The starting design is a nanobody directed at ribonuclease P protein component 1 from Sulfolobaceae. All structures and effects described here are expectations from a computational model, and real binding may differ.

Target sequence: MRKNNFSFYDLIGGHLKIIAYSDHSLVGREGTIIYESERTIVIKDKRTFFTIIKANGIYEIDFKGQHITISGEALGGKPVKRLR

Starting nanobody: QVQLVESGGGSVQAGGSLRLSCAASGNTSSIDVYGWFRQAPGKEREGVAALIVIADEAYYADSVKGRFTVSLDNAKNTVYLQMNSLKPEDTALYYCAAVLNFIRLDEFDVNSYDYWGQGTQVTVSA

A model of the two together, with the target as the first chain:
Amino acid sequence: MRKNNFSFYDLIGGHLKIIAYSDHSLVGREGTIIYESERTIVIKDKRTFFTIIKANGIYEIDFKGQHITISGEALGGKPVKRLR
Amino acid sequence: QVQLVESGGGSVQAGGSLRLSCAASGNTSSIDVYGWFRQAPGKEREGVAALIVIADEAYYADSVKGRFTVSLDNAKNTVYLQMNSLKPEDTALYYCAAVLNFIRLDEFDVNSYDYWGQGTQVTVSA
Repeated sequence: MRKNNFSFYDLIGGHLKIIAYSDHSLVGREGTIIYESERTIVIKDKRTFFTIIKANGIYEIDFKGQHITISGEALGGKPVKRLR
Repeated sequence: QVQLVESGGGSVQAGGSLRLSCAASGNTSSIDVYGWFRQAPGKEREGVAALIVIADEAYYADSVKGRFTVSLDNAKNTVYLQMNSLKPEDTALYYCAAVLNFIRLDEFDVNSYDYWGQGTQVTVSA
């Protein structure tokens, strides 16, 4: 699969589904991305929040009309600055 | 270790306002979420508001949405609950709660929160 044009700065507000993960109990969980750091993402599903370690899984992401499946290692690295 | 101390409770007539405070001490820089809960006599403790500190997002129970506002003063390590348009059914013991680091959090599930204050009473008369 080709490398995506996603920017770490732009992921907040996107929809993420966990396709594979080191903690198998989280596979199939999905929600809106509300926070992202270099190594983590937090998603919200209704009243429940999950903290995801990017490197531990494979994710489906819908953001700004694009739908991709991507490994957490491809999402890794420093997030875009929260300021400016 | 985190300690939470609520204050600001009291008696008020329906339609009135109160502002609750929750002073946090200890390892406060590691708090990811503050929650406000309440418990009326004979009822289970229920969630009222939650502040997801790392995302700077606040969430409210439907019964208080539009009337209550949660905020945080980082300099004082104090979270507030501003309660407006109070109703007799808001009468309860109000608790501040916190969790450090989470893998899974239900914002209004008492079992998601690790640290609790002793509570402050709010009484709203008709």

Residues are numbered sequentially along each chain, without an antibody numbering scheme. The binder's CDR3 runs alongside a target strand and its adjoining loop, with binder Ile103, Leu105 and Glu107 forming main-chain hydrogen bonds to target Thr51, Phe49 and Arg47, respectively. Target Phe49 is surrounded by binder Ile52, Tyr59, Phe102, Leu105 and Glu107. In CDR2, Ile54 and Ala55 rest against target Tyr35 and Ile34.

Every swap is in the binder. Each variant is built on and compared with the template, the best design up to that point.

## Ile54Leu and Leu105Asp

In the presence of Ile54Leu and Leu105Asp, predicted binding is greatly diminished, and the model cannot place the binder reliably. In the template, Ile54 touches target Tyr35 and Leu105 lies against target Phe49. A charged aspartate is plausibly a poor neighbor for that ring, but the reshaped side chain at 54 may also contribute.

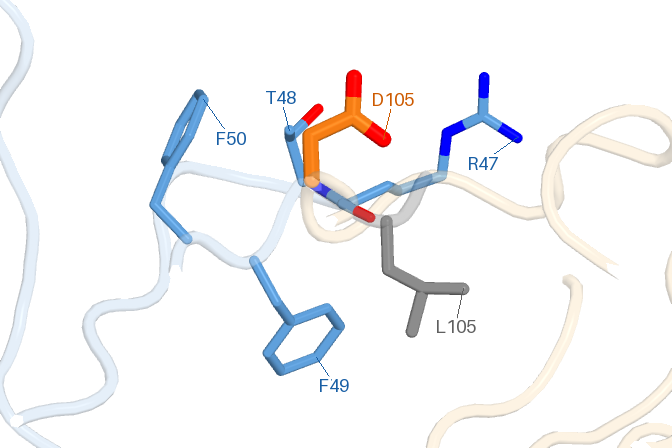
Leu105Asp, overlaid on the earlier design's pose near target Arg47, Thr48, Phe49 and Phe50, with the old side chain gray, the new one orange and the target blue. Only one of the repeated predictions is pictured each time, with dashes for its possible hydrogen bonds; the discussion ignores those that don't recur across predictions.

## Leu105Gln and Glu107Thr

The Leu105Gln/Glu107Thr variant's modelled grip is far looser than before, with no dependable binding position. Both original residues contact target Phe49, and Glu107 also lies along target Arg47. Glutamine adds polarity beside the ring while threonine removes a negative charge near the arginine, and either could be costly.

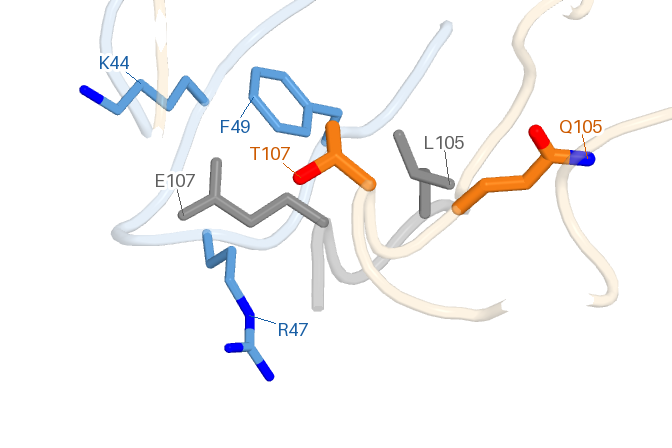
Leu105Gln and Glu107Thr with target Lys44, Arg47 and Phe49.

## Phe102Tyr

Predicted binding after Phe102Tyr is much weaker, and the binder's placement becomes uncertain. Phe102 nestles against target Phe49 and Phe50 and shares a backbone hydrogen bond with target Thr51. Tyrosine adds only a hydroxyl, which suggests that this spot lacks either the room or a polar partner for one.

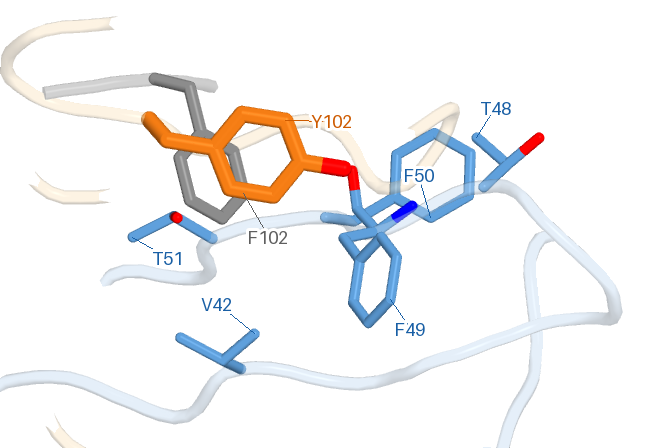
Phe102Tyr, overlaid on the earlier design's pose near target Val42, Phe49, Phe50 and Thr51.

## Ile52Phe

If Ile52Phe is introduced, binding is expected to stay about the same. Isoleucine and phenylalanine both contact target Phe49, and the larger ring finds no additional partner. Either nonpolar shape seems to serve, and the starting design remains the template.

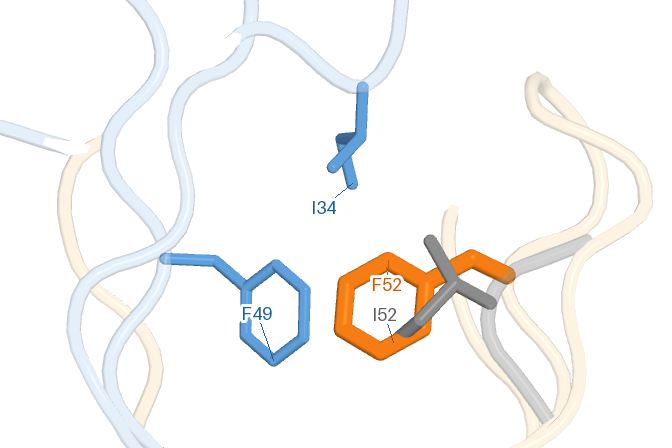
Ile52Phe with target Ile34 and Phe49.

## Ile54Phe and Ile103Val

With Ile54Phe and Ile103Val present, modelled binding appears enhanced. Phe54 keeps the contact with target Tyr35 and also reaches target Val42. Val103 preserves the main-chain bond to target Thr51, while binder Phe102 loses touch with target Phe50. Broader nonpolar coverage by Phe54 is a reasonable explanation, although neither swap is tested alone. Both enter the template.

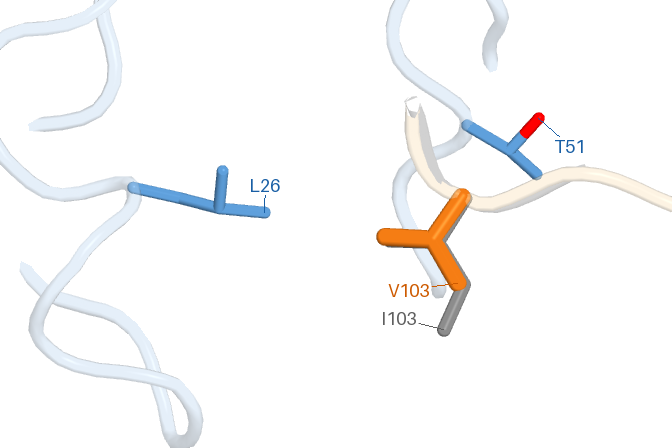
Ile103Val with target Leu26 and Thr51.

## Phe54Leu and Phe102Tyr

The Phe54Leu/Phe102Tyr variant is predicted to hold the target far more loosely, and no trustworthy arrangement emerges. It replaces the ring that spans target Tyr35 and Val42 and again adds a hydroxyl near target Phe49. Phe102Tyr is damaging on its own in the starting design, so it may account for this result without any effect from Leu54.

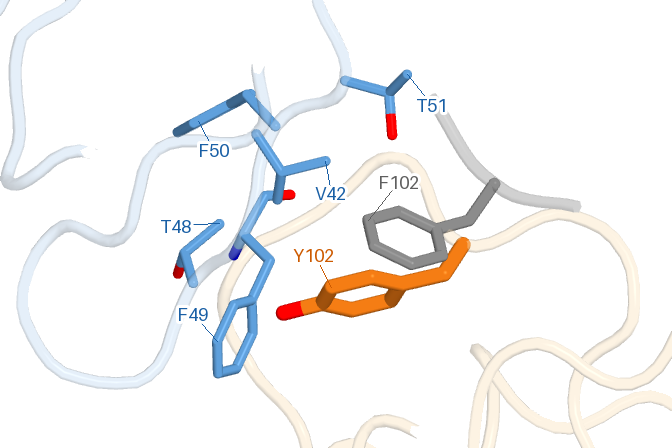
Phe102Tyr, overlaid on the earlier design's pose near target Val42, Thr48, Phe49 and Thr51.

## Phe102Ala and Asp106His

Computed binding after Phe102Ala and Asp106His is much weaker, leaving the complex poorly defined. Alanine strips away the ring that meets target Phe49. Histidine replaces an aspartate that, in the current template, touches and hydrogen-bonds to target Thr48. A nonpolar contact and a polar one are disturbed together, so their costs cannot be separated.

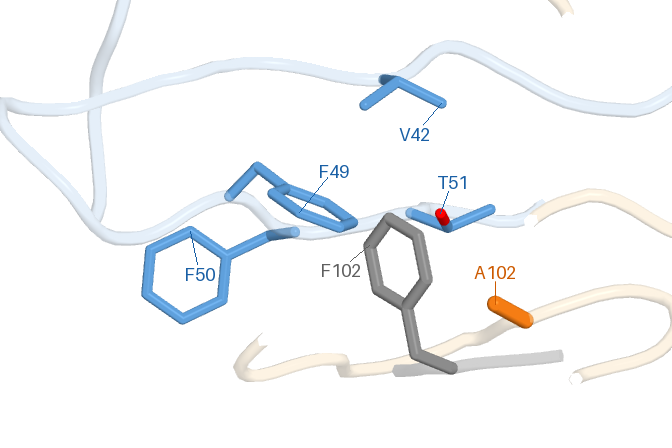
Phe102Ala with target Val42, Phe49, Phe50 and Thr51.

## Ile52Phe and Glu107Asp

If Ile52Phe and Glu107Asp are introduced, binding is predicted to improve. Phe52 still meets target Phe49. Asp107 retains everything the glutamate does in this template: contact with target Arg47 and Phe49, plus a main-chain bond and a salt bridge to the arginine. Elsewhere in the binder, Tyr60 gains a backbone hydrogen bond with target Arg47, and Phe102 regains target Phe50.

Since Ile52Phe alone makes little difference in the starting design, the shorter acid may be what settles the interface, though the pair could act together. Both swaps are carried forward.

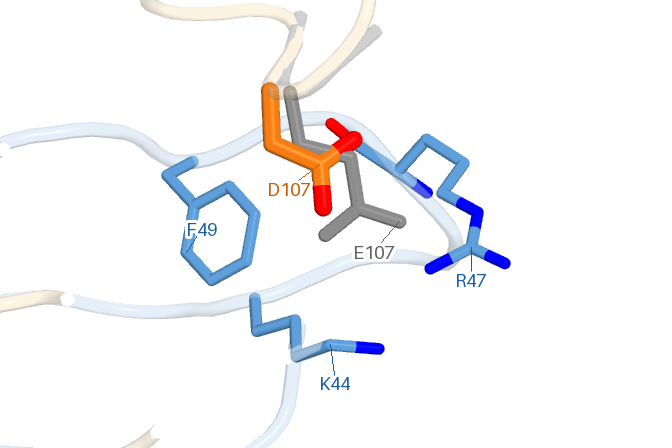
Glu107Asp with target Lys44, Arg47 and Phe49.

## Phe52Ile and Phe102Glu

In the presence of Phe52Ile and Phe102Glu, predicted binding falls sharply, and the model finds no convincing fit. Isoleucine at 52 is accommodated in earlier templates, making the glutamate the likelier cause. It puts a charge where Phe102 now contacts target Val42, Phe49 and Phe50, none of whose side chains can compensate for it.

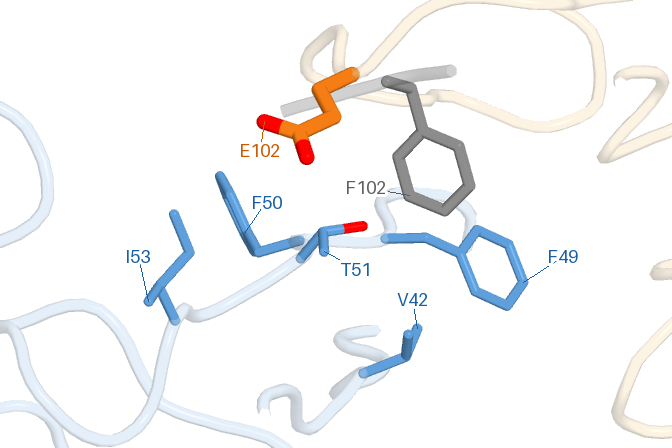
Phe102Glu, overlaid on the earlier design's pose near target Val42, Phe49, Phe50 and Ile53.

## Phe108Met

The Phe108Met variant's predicted grip is tighter than before. Methionine lies against target Arg47, as phenylalanine does, and binder framework residue Asp62 gains a salt bridge to that arginine. A flexible side chain may leave the arginine freer to meet the acid. The gain comes despite binder Leu105 losing its side-chain contact with target Phe49, and Met108 joins the template.

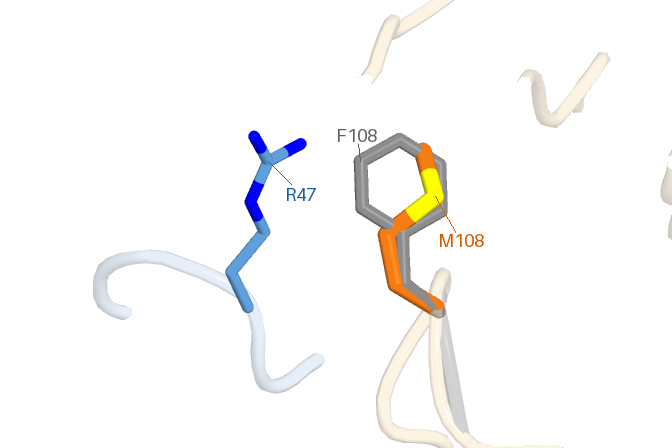
Phe108Met with target Arg47.

## Asp56Asn and Glu57Lys

Modelled binding after Asp56Asn and Glu57Lys is about the same. Neither CDR2 position makes a lasting contact with the target before or after the swaps, which probably explains why removing one charge and reversing another matters so little. The template is unchanged.

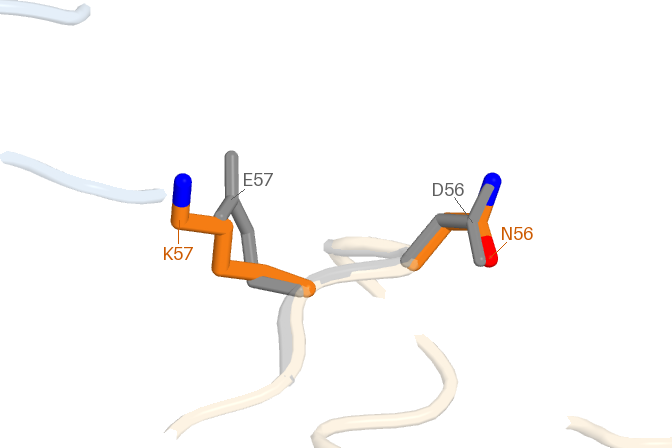
Asp56Asn and Glu57Lys, with no target residue close enough to be drawn.

## Phe52Pro and Phe102Leu

If Phe52Pro and Phe102Leu are introduced, binding is expected to weaken greatly. Both new residues touch target Phe49, and Leu102 keeps the backbone bond with target Thr51, but it no longer reaches target Val42 or Phe50. Binder Ala55 also loses its present contact with target Tyr35, while Leu105 returns to target Phe49. Leucine seems to cover too little of the patch, and proline may additionally distort CDR2.

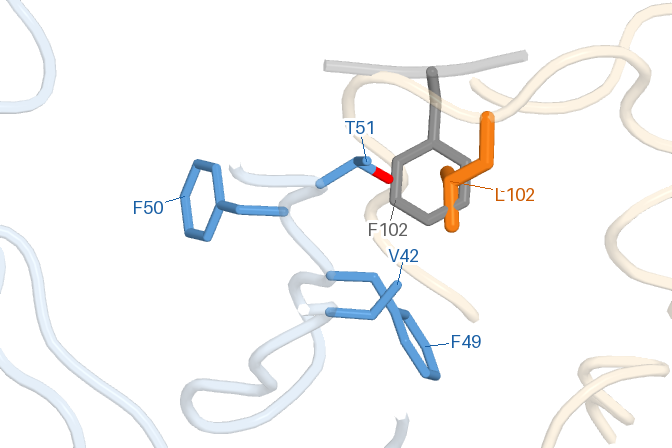
Phe102Leu with target Val42, Phe49, Phe50 and Thr51.

## Tyr59Glu and Asp107Gln

With Tyr59Glu and Asp107Gln, computed binding is severely diminished and the binder has no well-defined position. Tyr59 lies against target Lys44 and Phe49. Glutamate could in principle pair with the lysine, but it gives up the aromatic surface, while neutral glutamine cannot keep the salt bridge from 107 to target Arg47. Either loss could contribute.

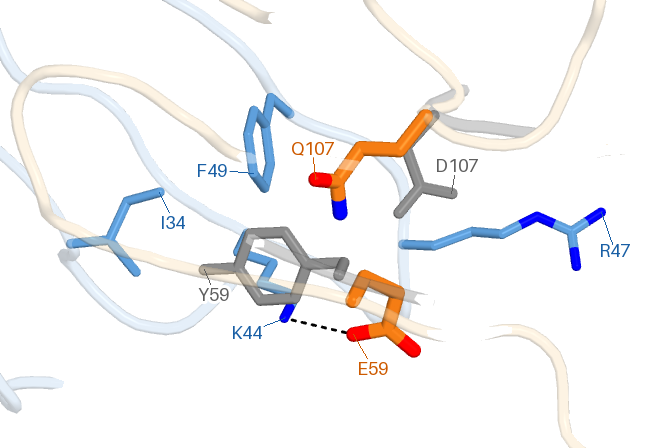
Tyr59Glu and Asp107Gln with target Ile34, Lys44, Arg47 and Phe49.

## Phe102Asn and Asp106Gly

The Phe102Asn/Asp106Gly variant's expected grip is much looser, with no reliable picture of the complex. Asparagine offers a small polar group to the nonpolar patch of target Val42, Phe49 and Phe50. Glycine removes the side chain beside target Thr48 and may make CDR3 more mobile. The result fits the other swaps at 102, so it says little about 106 itself.

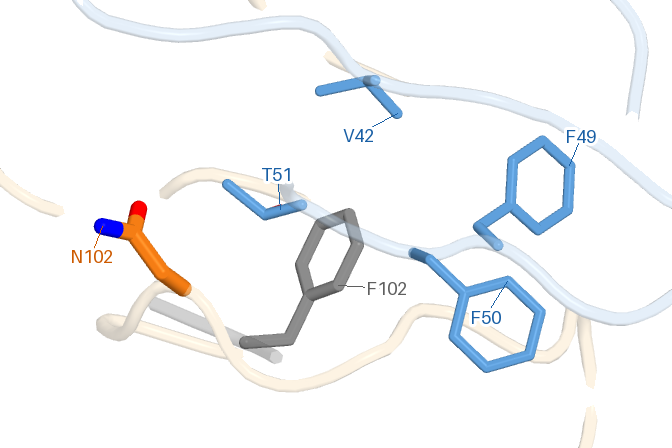
Phe102Asn, overlaid on the earlier design's pose near target Val42, Phe49, Phe50 and Thr51.

## Phe52Glu and Phe54His

Binding after Phe52Glu and Phe54His is predicted to be far weaker, and the model does not settle on an arrangement. The two phenylalanines cover target Phe49, Tyr35 and Val42 between them. An acid and a more polar ring probably suit this largely nonpolar surface poorly, though their separate effects are unknown.

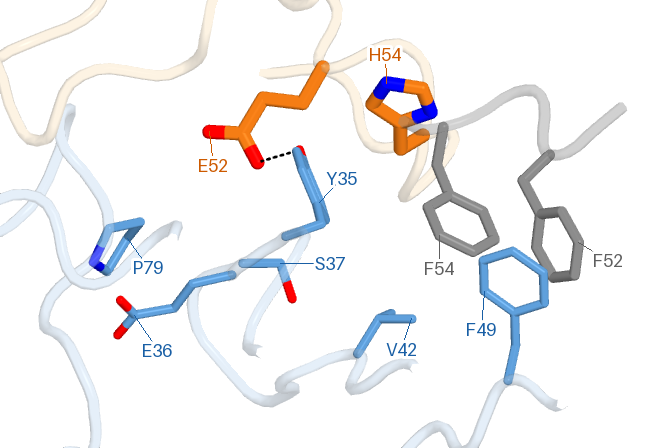
Phe52Glu and Phe54His with target Tyr35, Val42 and Phe49.

## Phe52Tyr and Arg104Ser

If Phe52Tyr and Arg104Ser are introduced, predicted binding drops steeply and the binder's position is left in doubt. Tyrosine adds a hydroxyl to the ring beside target Phe49. Serine removes a positive charge close to target Arg29, which might be expected to help, but it also removes the long side chain lying against target Thr48 and Phe50. Any relief from repulsion seems to be outweighed by one or both of the other changes.

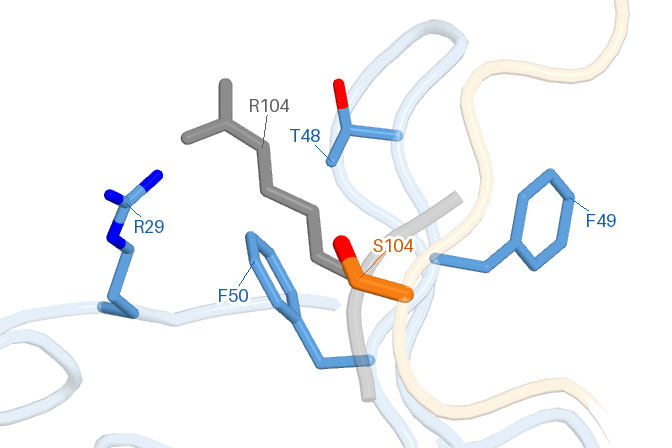
Arg104Ser with target Arg29, Thr48, Phe49 and Phe50.

## Asp107Trp

In the presence of Asp107Trp, modelled binding is diminished. Tryptophan keeps the main-chain bond and contact with target Arg47 but loses the salt bridge and the contact with target Phe49. Binder Tyr60 and Asp62 also lose their bonds to the arginine, and Arg104 parts from target Thr48. Binder Asp106 picks up a salt bridge to Arg47, apparently without making up the difference. The bulky, neutral ring seems to upset the whole arrangement around the arginine.

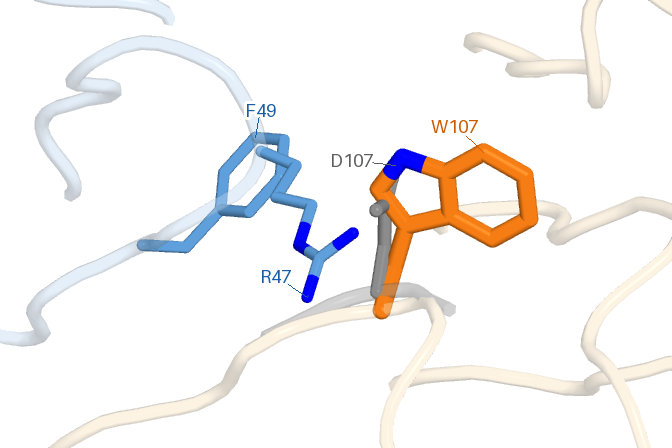
Asp107Trp with target Arg47 and Phe49.

## Ala55Val and Arg104Ser

The Ala55Val/Arg104Ser variant's predicted grip is looser than before. Val55 keeps the contact with target Tyr35. Ser104 avoids the like charge of target Arg29 and still touches target Phe50, but it loses target Thr48. Binder Asp106 also gives up its contact and hydrogen bond with Thr48 and now touches target Arg47.

Arg104 may therefore help hold this stretch of CDR3 in place, although an effect of Val55 is not excluded. The decline is smaller than when Arg104Ser accompanies Phe52Tyr, hinting that the tyrosine carries its own cost.

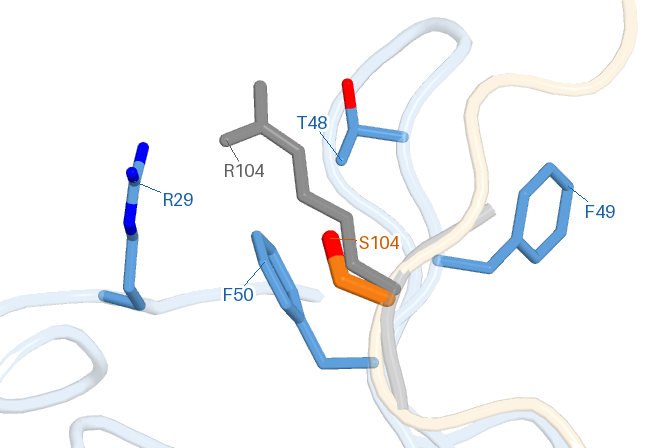
Arg104Ser with target Arg29, Thr48, Phe49 and Phe50.

## Phe52Leu

Computed binding after Phe52Leu is essentially unchanged. Leucine maintains the contact with target Phe49, and binder Leu105 touches that ring again. Position 52 appears to need a sizeable nonpolar side chain, but not necessarily an aromatic one. The template keeps Phe52.

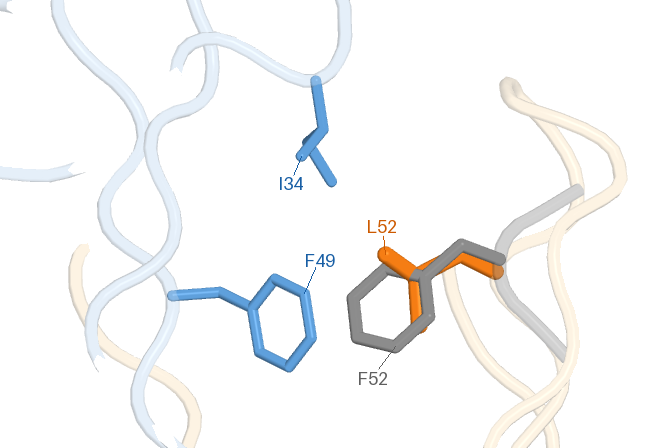
Phe52Leu with target Ile34 and Phe49.

## The resulting design and what the target favors

The best design overall carries Ile52Phe, Ile54Phe, Ile103Val, Glu107Asp and Phe108Met. It is predicted to bind far better than the starting nanobody, and its interface is modelled with confidence.

Final sequence: QVQLVESGGGSVQAGGSLRLSCAASGNTSSIDVYGWFRQAPGKEREGVAALFVFADEAYYADSVKGRFTVSLDNAKNTVYLQMNSLKPEDTALYYCAAVLNFVRLDDMDVNSYDYWGQGTQVTVSA

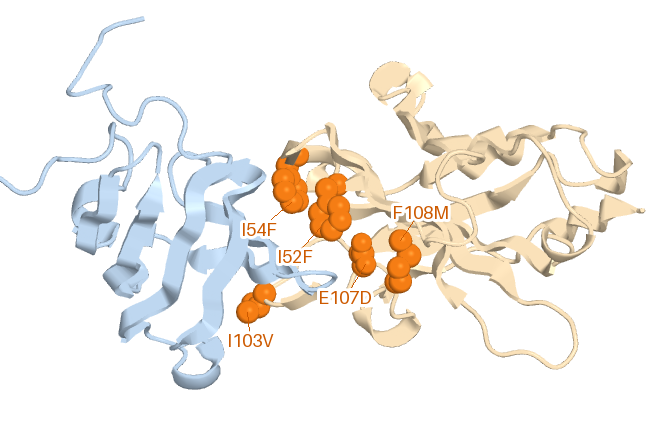
The final complex, with the target pale blue, the binder pale orange and the side chains that differ from the start shown as orange spheres.

The predictions favor a CDR3 that pairs with the target's backbone, through binder positions 103, 105 and 107 to target Thr51, Phe49 and Arg47. Beside this pairing, they favor nonpolar coverage of target Tyr35, Val42, Phe49 and Phe50. Binder Phe102 looks the least replaceable: even tyrosine alone is very costly, and smaller, polar or charged residues, tested only in pairs, fare as poorly. Binder position 52 accepts isoleucine, leucine or phenylalanine, whereas variants with proline, glutamate or tyrosine there do badly. Phe54, Tyr59 and Leu105 are worth retaining, though the evidence for each comes from paired swaps.

Around target Arg47, the predictions favor an acid at binder 107, with aspartate in the best design, and flexible methionine at 108, supported by framework Tyr60 and Asp62. Binder Arg104 and Asp106, which both meet target Thr48, seem best kept despite the nearby charge of target Arg29, while positions 56 and 57 appear tolerant. The main things to avoid are polar or charged groups against the aromatic patch and a bulky, neutral replacement for the acid at 107.